Biochemist: The target is ribulose-phosphate 3-epimerase from Bacillota: MKPNLVPSLLSADFSNLNGELQALQRAEISHLHLDVMDGQFVPNISFGPGLIAGLRPHTALFFDCHLMVKEPGHLYSAFADAGCQLLTIHQEAVTHLHREISQIRTLGLRAGVALNPATSLSTLDYVLEDLDLVLVMSVNPGYGGQSFIPSALDKIAALRKKLDARNPKCIIEVDGGIKEENVQAVLDAGANWIVAGSAVFAPGETEKRARSFREKLDAYVEKAKRCE

The starting nanobody, numbered sequentially along its chain, is: ELQLVESGGGLVQAGGSLTVSCAASGRTSDIFGMGWSRQAPGKERELVAVIFYLDRKYYADTVKGRFTISRDNAKNTLYLQMNSLKPEDTAMYYCAAETDSTLAFDYWGQGTQVTVSG

All structures and changes in binding here are computed predictions, unconfirmed by measurement.

The first round makes D100S and L103V in CDR3. What happens?

Structural biologist: Asp100 forms a salt bridge with target Arg110, and Leu103 rests against target Phe62, Arg110 and Trp193. The variant is predicted to bind far worse and has no reliable docking position. Losing the charge and shortening the hydrophobic side chain may both contribute.

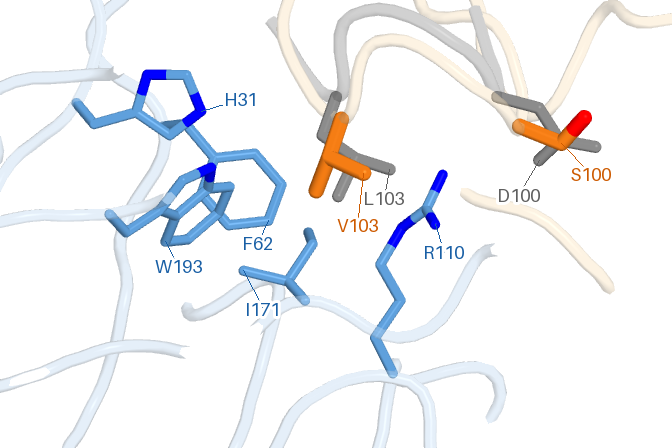
L103V and D100S near Phe62, Arg110 and Trp193, with old side chains gray, new ones orange and target residues blue. Dashes in these pictures mark polar contacts in a single prediction; the text counts only contacts that most of the models share.

Biochemist: Back on the starting design, what about R56L with A104E?

Structural biologist: Binder Arg56, in CDR2, hydrogen-bonds to the backbone of target Ala80, Cys84 and Leu107 and lies against Ala80 and Leu109. Ala104 in CDR3 grazes target Ser30 and His31. The pair is expected to reduce affinity sharply. No clear pose emerges, but leucine cannot donate those hydrogen bonds, a plausible cause.

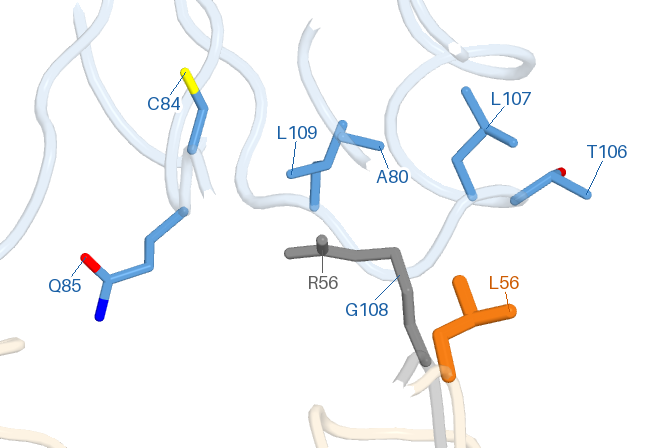
R56L overlaid on the parent's pose, near target Ala80, Cys84 and Leu107.

Biochemist: And L54Q, E98H and D100Y together?

Structural biologist: Leu54 in CDR2 touches target Gly108. In CDR3, Glu98 contacts target Phe62 and hydrogen-bonds to Gln85, while Asp100 pairs with target Arg110. This is expected to be a much weaker binder. Its placement is uncertain, though removing two acidic residues near an arginine could be costly.

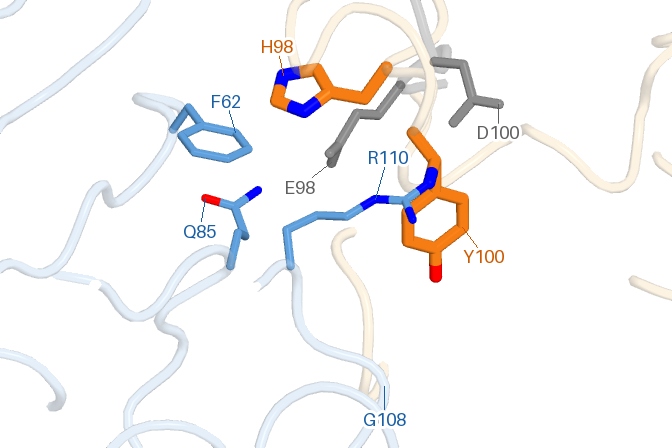
E98H and D100Y beside target Phe62, Gln85 and Arg110.

Biochemist: What do G33A and Y53E do?

Structural biologist: Gly33 in CDR1 has no consistent target contact, and Tyr53 in CDR2 only brushes target Gly108. Together the substitutions are expected to enhance affinity, so this becomes the parent. Ala33 and Glu53 touch as little as their predecessors, but binder Leu54 now also reaches target Thr106. Alanine might steady its loop, though the contacts explain little.

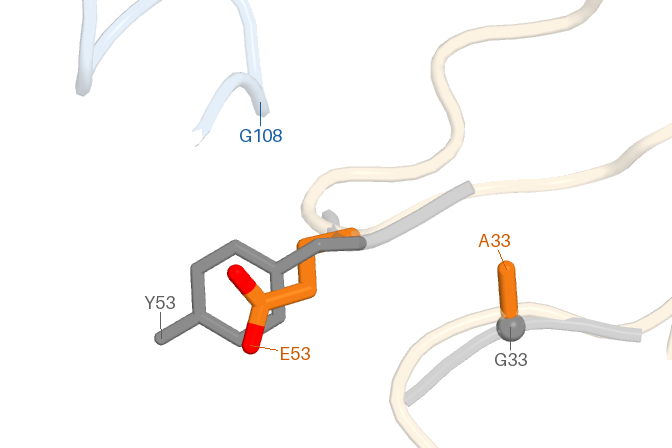
Y53E and G33A with target Gly108.

Biochemist: On that parent, how do F32W and F105N fare?

Structural biologist: Phe32 in CDR1 leans on target Arg110, and Phe105 in CDR3 covers target Ala60. The changes are predicted to destabilize the complex severely, leaving no trustworthy pose. Tryptophan may crowd the site, and polar asparagine may be a poor partner for alanine's methyl group.

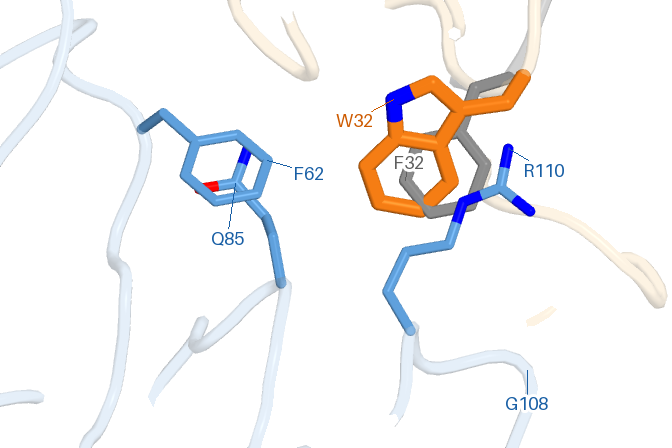
F32W near target Phe62, Gln85 and Arg110.

Biochemist: What about F32L with R56Y?

Structural biologist: These replace the ring against target Arg110 and the binder arginine that bonds to the target backbone. By the model, the variant is far less likely to bind. Its contacts are unresolved, but tyrosine's single hydroxyl probably cannot replace arginine's spread of donors.

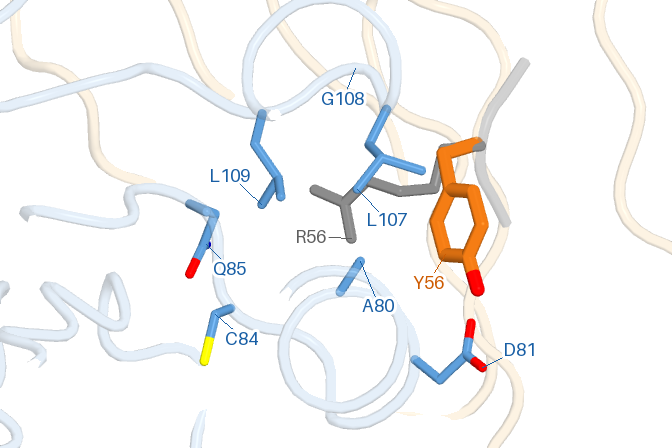
R56Y overlaid on the parent's pose, among target Ala80, Cys84 and Leu107.

Biochemist: Suppose the substitutions are F32N, E53D and L54G?

Structural biologist: Phe32 meets target Arg110, Glu53 skims target Gly108, and Leu54 lies across target Thr106 and Gly108. A large reduction in affinity is expected, with no dependable binding geometry. All three side chains shrink, which probably strips packing from this patch, and glycine may loosen CDR2.

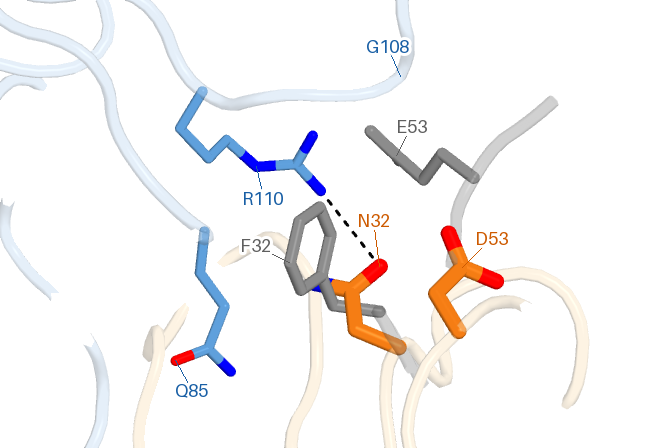
F32N and E53D near target Gln85, Gly108 and Arg110.

Biochemist: How about R56K with L103N?

Structural biologist: Binder Arg56 holds the target backbone. Leu103 sits against target Phe62, Arg110 and Trp193, and in this parent makes a backbone hydrogen bond to target His31. Binding is predicted to be far worse, and the variant cannot be placed reliably. Lysine keeps the charge without arginine's geometry, while asparagine puts a polar group against aromatic rings. Either could hurt.

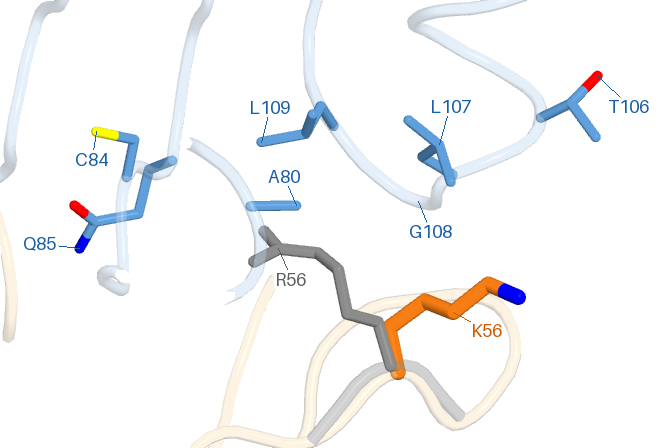
R56K overlaid on the parent's pose, beside target Ala80, Cys84 and Leu107.

Biochemist: And two glutamines in CDR2, L54Q and Y58Q?

Structural biologist: Leu54 contacts target Thr106 and Gly108, and Tyr58 lies on the target's own Arg56, plus Ala82 and Gly83. A much weaker binder is expected, without a settled pose. Flexible, polar side chains may cover these surfaces less well than a leucine and a ring.

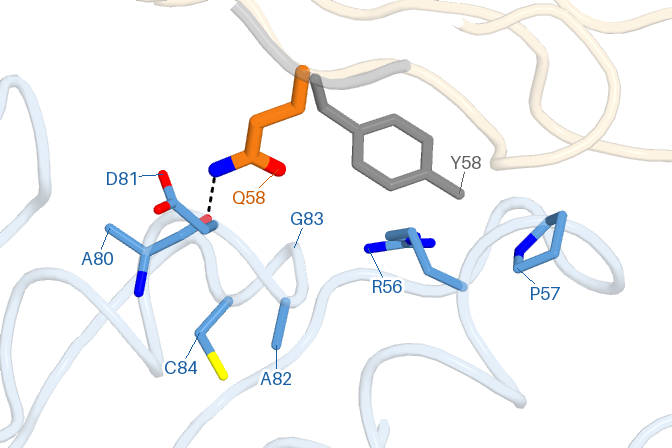
Y58Q beside target Arg56, Ala82 and Gly83.

Biochemist: What comes of Y58W, S101E and L103F?

Structural biologist: Tyr58 has those same contacts, Ser101 in CDR3 has no lasting ones, and Leu103 occupies the target's Phe62 and Trp193 patch. The combination is predicted to stabilize the complex and becomes the parent.

Trp58 rests on target Arg56 and Pro57 and hydrogen-bonds to the backbone of target Asp81. Phe103 keeps leucine's packing partners and adds target Leu86, Asp132 and Ile171, but loses the His31 bond. Glu101 makes no steady contact. Elsewhere, binder Glu98 gains a salt bridge to target Arg110, while binder Arg56 loses its bond to target Cys84 and Phe105 leaves target Ala60. The larger rings may outweigh those losses, but no substitution can be credited alone.

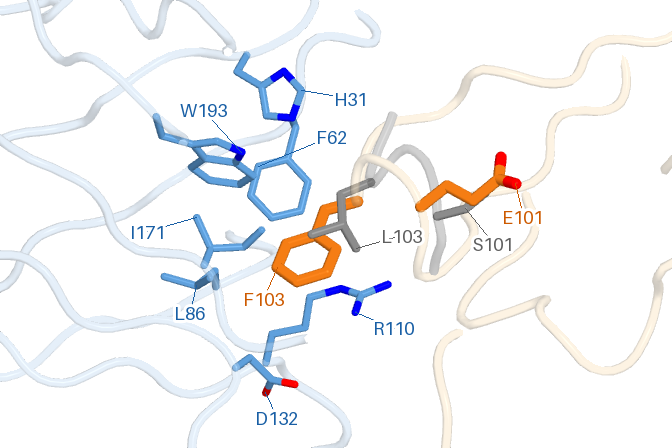
L103F and S101E with target Phe62, Arg110, Ile171 and Trp193.

Biochemist: From there, what about W58D and E98W?

Structural biologist: Trp58 engages target Arg56, Pro57 and Asp81, and Glu98 engages target Phe62, Gln85 and Arg110. The pair is expected to reduce affinity greatly, and no convincing pose remains. Aspartate would trade a broad ring for a negative charge near target Asp81, and Trp98 cannot form a salt bridge, so both are suspects.

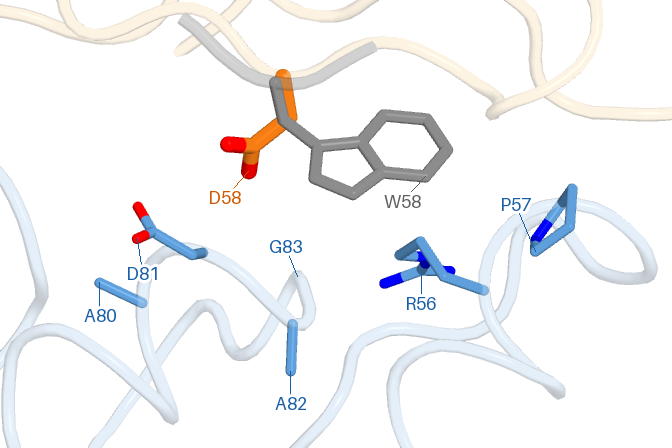
W58D near target Arg56, Pro57 and Asp81.

Biochemist: And W58R with D100S?

Structural biologist: Trp58 covers target Arg56 and Pro57, and Asp100 still pairs with target Arg110. The model makes this variant far less likely to bind and leaves its position unclear. The new arginine might repel target Arg56, compounding the loss of the ring and the salt bridge.

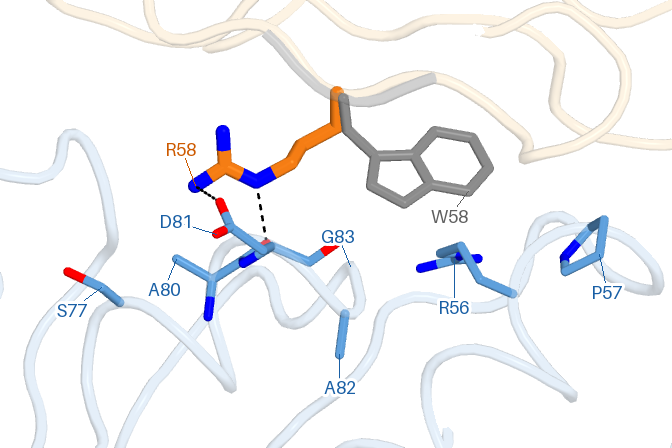
W58R beside target Arg56, Pro57 and Asp81.

Biochemist: What happens with F32V and F103L?

Structural biologist: Phe32 lies on target Arg110, and Phe103 spans the patch around target Phe62, Ile171 and Trp193. This is expected to be a stronger binder, and it is the new parent.

Val32 only grazes target Arg110, which now forms a salt bridge with binder Glu53 instead of Glu98 and Asp100. Leu103 covers less surface but recovers the backbone bond to target His31. Binder Arg56 regains target Cys84, and Phe105 returns to target Ala60. Smaller side chains may let the loops seat better, although the two effects cannot be separated.

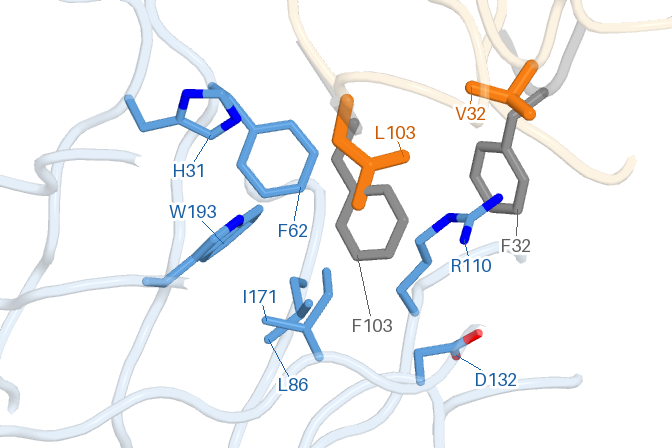
F103L and F32V with target His31, Phe62, Arg110 and Trp193.

Biochemist: How does that parent take R56M, W58L and T102K?

Structural biologist: Binder Arg56 bonds to target Ala80, Cys84 and Leu107, and Trp58 now lies on target Arg56, Pro57 and Gly83. Thr102 in CDR3 makes a backbone hydrogen bond to target His31. The set is predicted to destabilize the complex greatly, with no reliable pose. Methionine's lack of side-chain donors and leucine's smaller surface are plausible reasons.

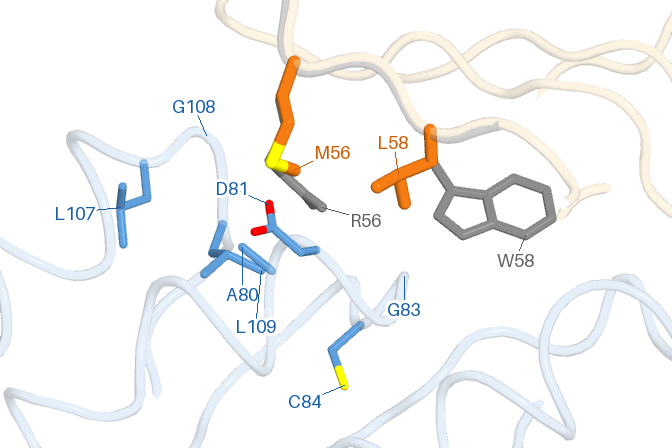
R56M and W58L overlaid on the parent's pose, near target Ala80, Gly83, Cys84 and Leu107.

Biochemist: What about V32I and L54N?

Structural biologist: Val32 brushes target Arg110, and Leu54 covers target Thr106 and Gly108. The variant is predicted to bind much worse. Ile32 remains a glancing contact, and Asn54 keeps only Gly108. Binder Glu53 loses its salt bridge, and binder Arg56 loses target Cys84 and Leu109. Leucine may help position its CDR2 neighbors, though isoleucine could also disturb them.

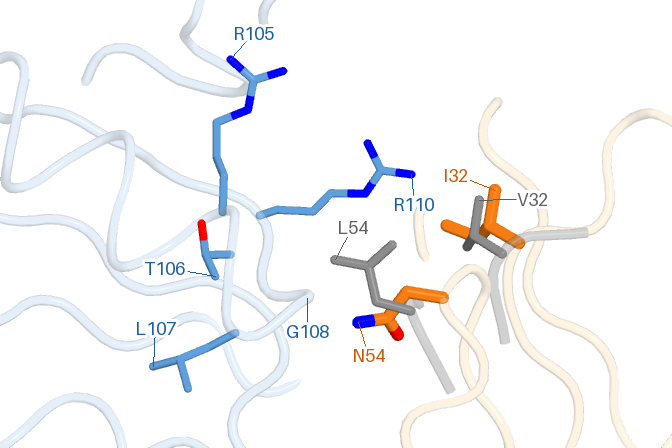
L54N and V32I near target Thr106, Gly108 and Arg110.

Biochemist: And V32I paired with R56K?

Structural biologist: Val32 has that light contact with target Arg110, while binder Arg56 ties together the target segments around Ala80 and Leu107. Affinity is expected to fall steeply. Lys56 touches target Ala80 but makes none of the backbone bonds, suggesting that charge alone is insufficient. Ile32 still skims Arg110, and the Glu53 salt bridge disappears again, so isoleucine may share the blame.

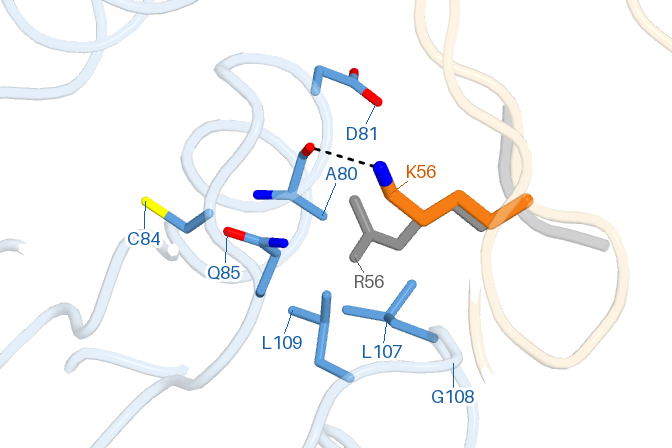
R56K among target Ala80, Cys84, Leu107 and Leu109.

Biochemist: What do A33G and R56N do?

Structural biologist: Ala33 has no persistent target contact, and binder Arg56 has its network of backbone bonds. The result is expected to be a far weaker binder. Gly33 also stays out of steady contact, Asn56 merely rests on target Gly108, and Leu54 loses target Thr106. Asparagine is probably too short to span the site. The Thr106 contact first appeared alongside Ala33, hinting at indirect support from that alanine.

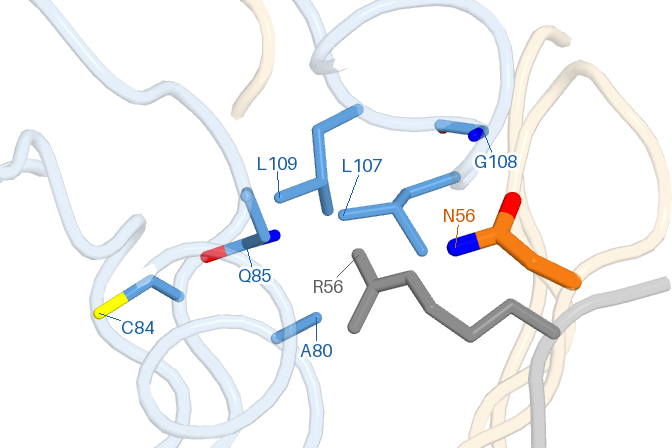
R56N near target Ala80, Cys84, Leu107 and Gly108.

Biochemist: Which design ranks highest overall?

Structural biologist: The parent from round thirteen, which is predicted to bind far better than the start, with a confidently modelled interface. It carries F32V, G33A, Y53E, Y58W and S101E, with position 103 back at leucine.

Its sequence is: ELQLVESGGGLVQAGGSLTVSCAASGRTSDIVAMGWSRQAPGKERELVAVIFELDRKWYADTVKGRFTISRDNAKNTLYLQMNSLKPEDTAMYYCAAETDETLAFDYWGQGTQVTVSG

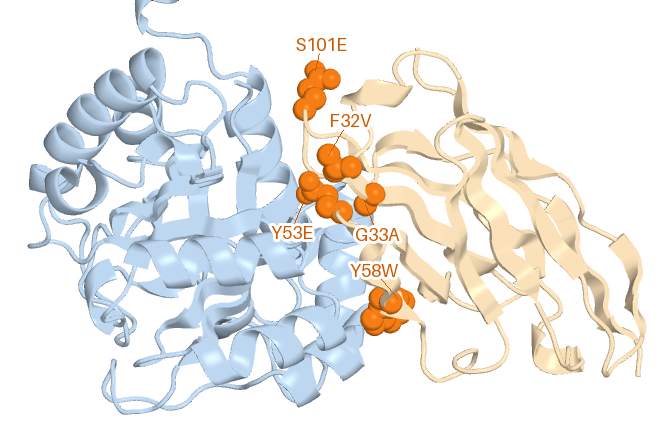
The whole final complex, with the target pale blue, the binder pale orange and side chains that differ from the start as orange spheres.

Biochemist: So what does this target want from a binder?

Structural biologist: In CDR2, the predictions favor arginine at 56 to bond with the backbone of target Ala80, Cys84 and Leu107. Around it they favor leucine at 54 against target Thr106 and Gly108, an aromatic ring at 58 over target Arg56 and Pro57, and glutamate at 53 to pair with target Arg110.

In CDR3, they favor glutamate at 98 by target Gln85, leucine at 103 against target Phe62 and Trp193, and phenylalanine at 105 on target Ala60, with backbone bonds from 102 and 103 to target His31. The best CDR1 has compact Val32 and Ala33. Binder Phe52 and framework Glu44, Leu47 and Trp108 also contact the target, but are never varied.

The predictions disfavor replacing binder Arg56, even with lysine, putting polar nonaromatic residues at 54, 58, 103 or 105, and removing the acids at 98 and 100. Every round combines substitutions, so each of these preferences is an inference.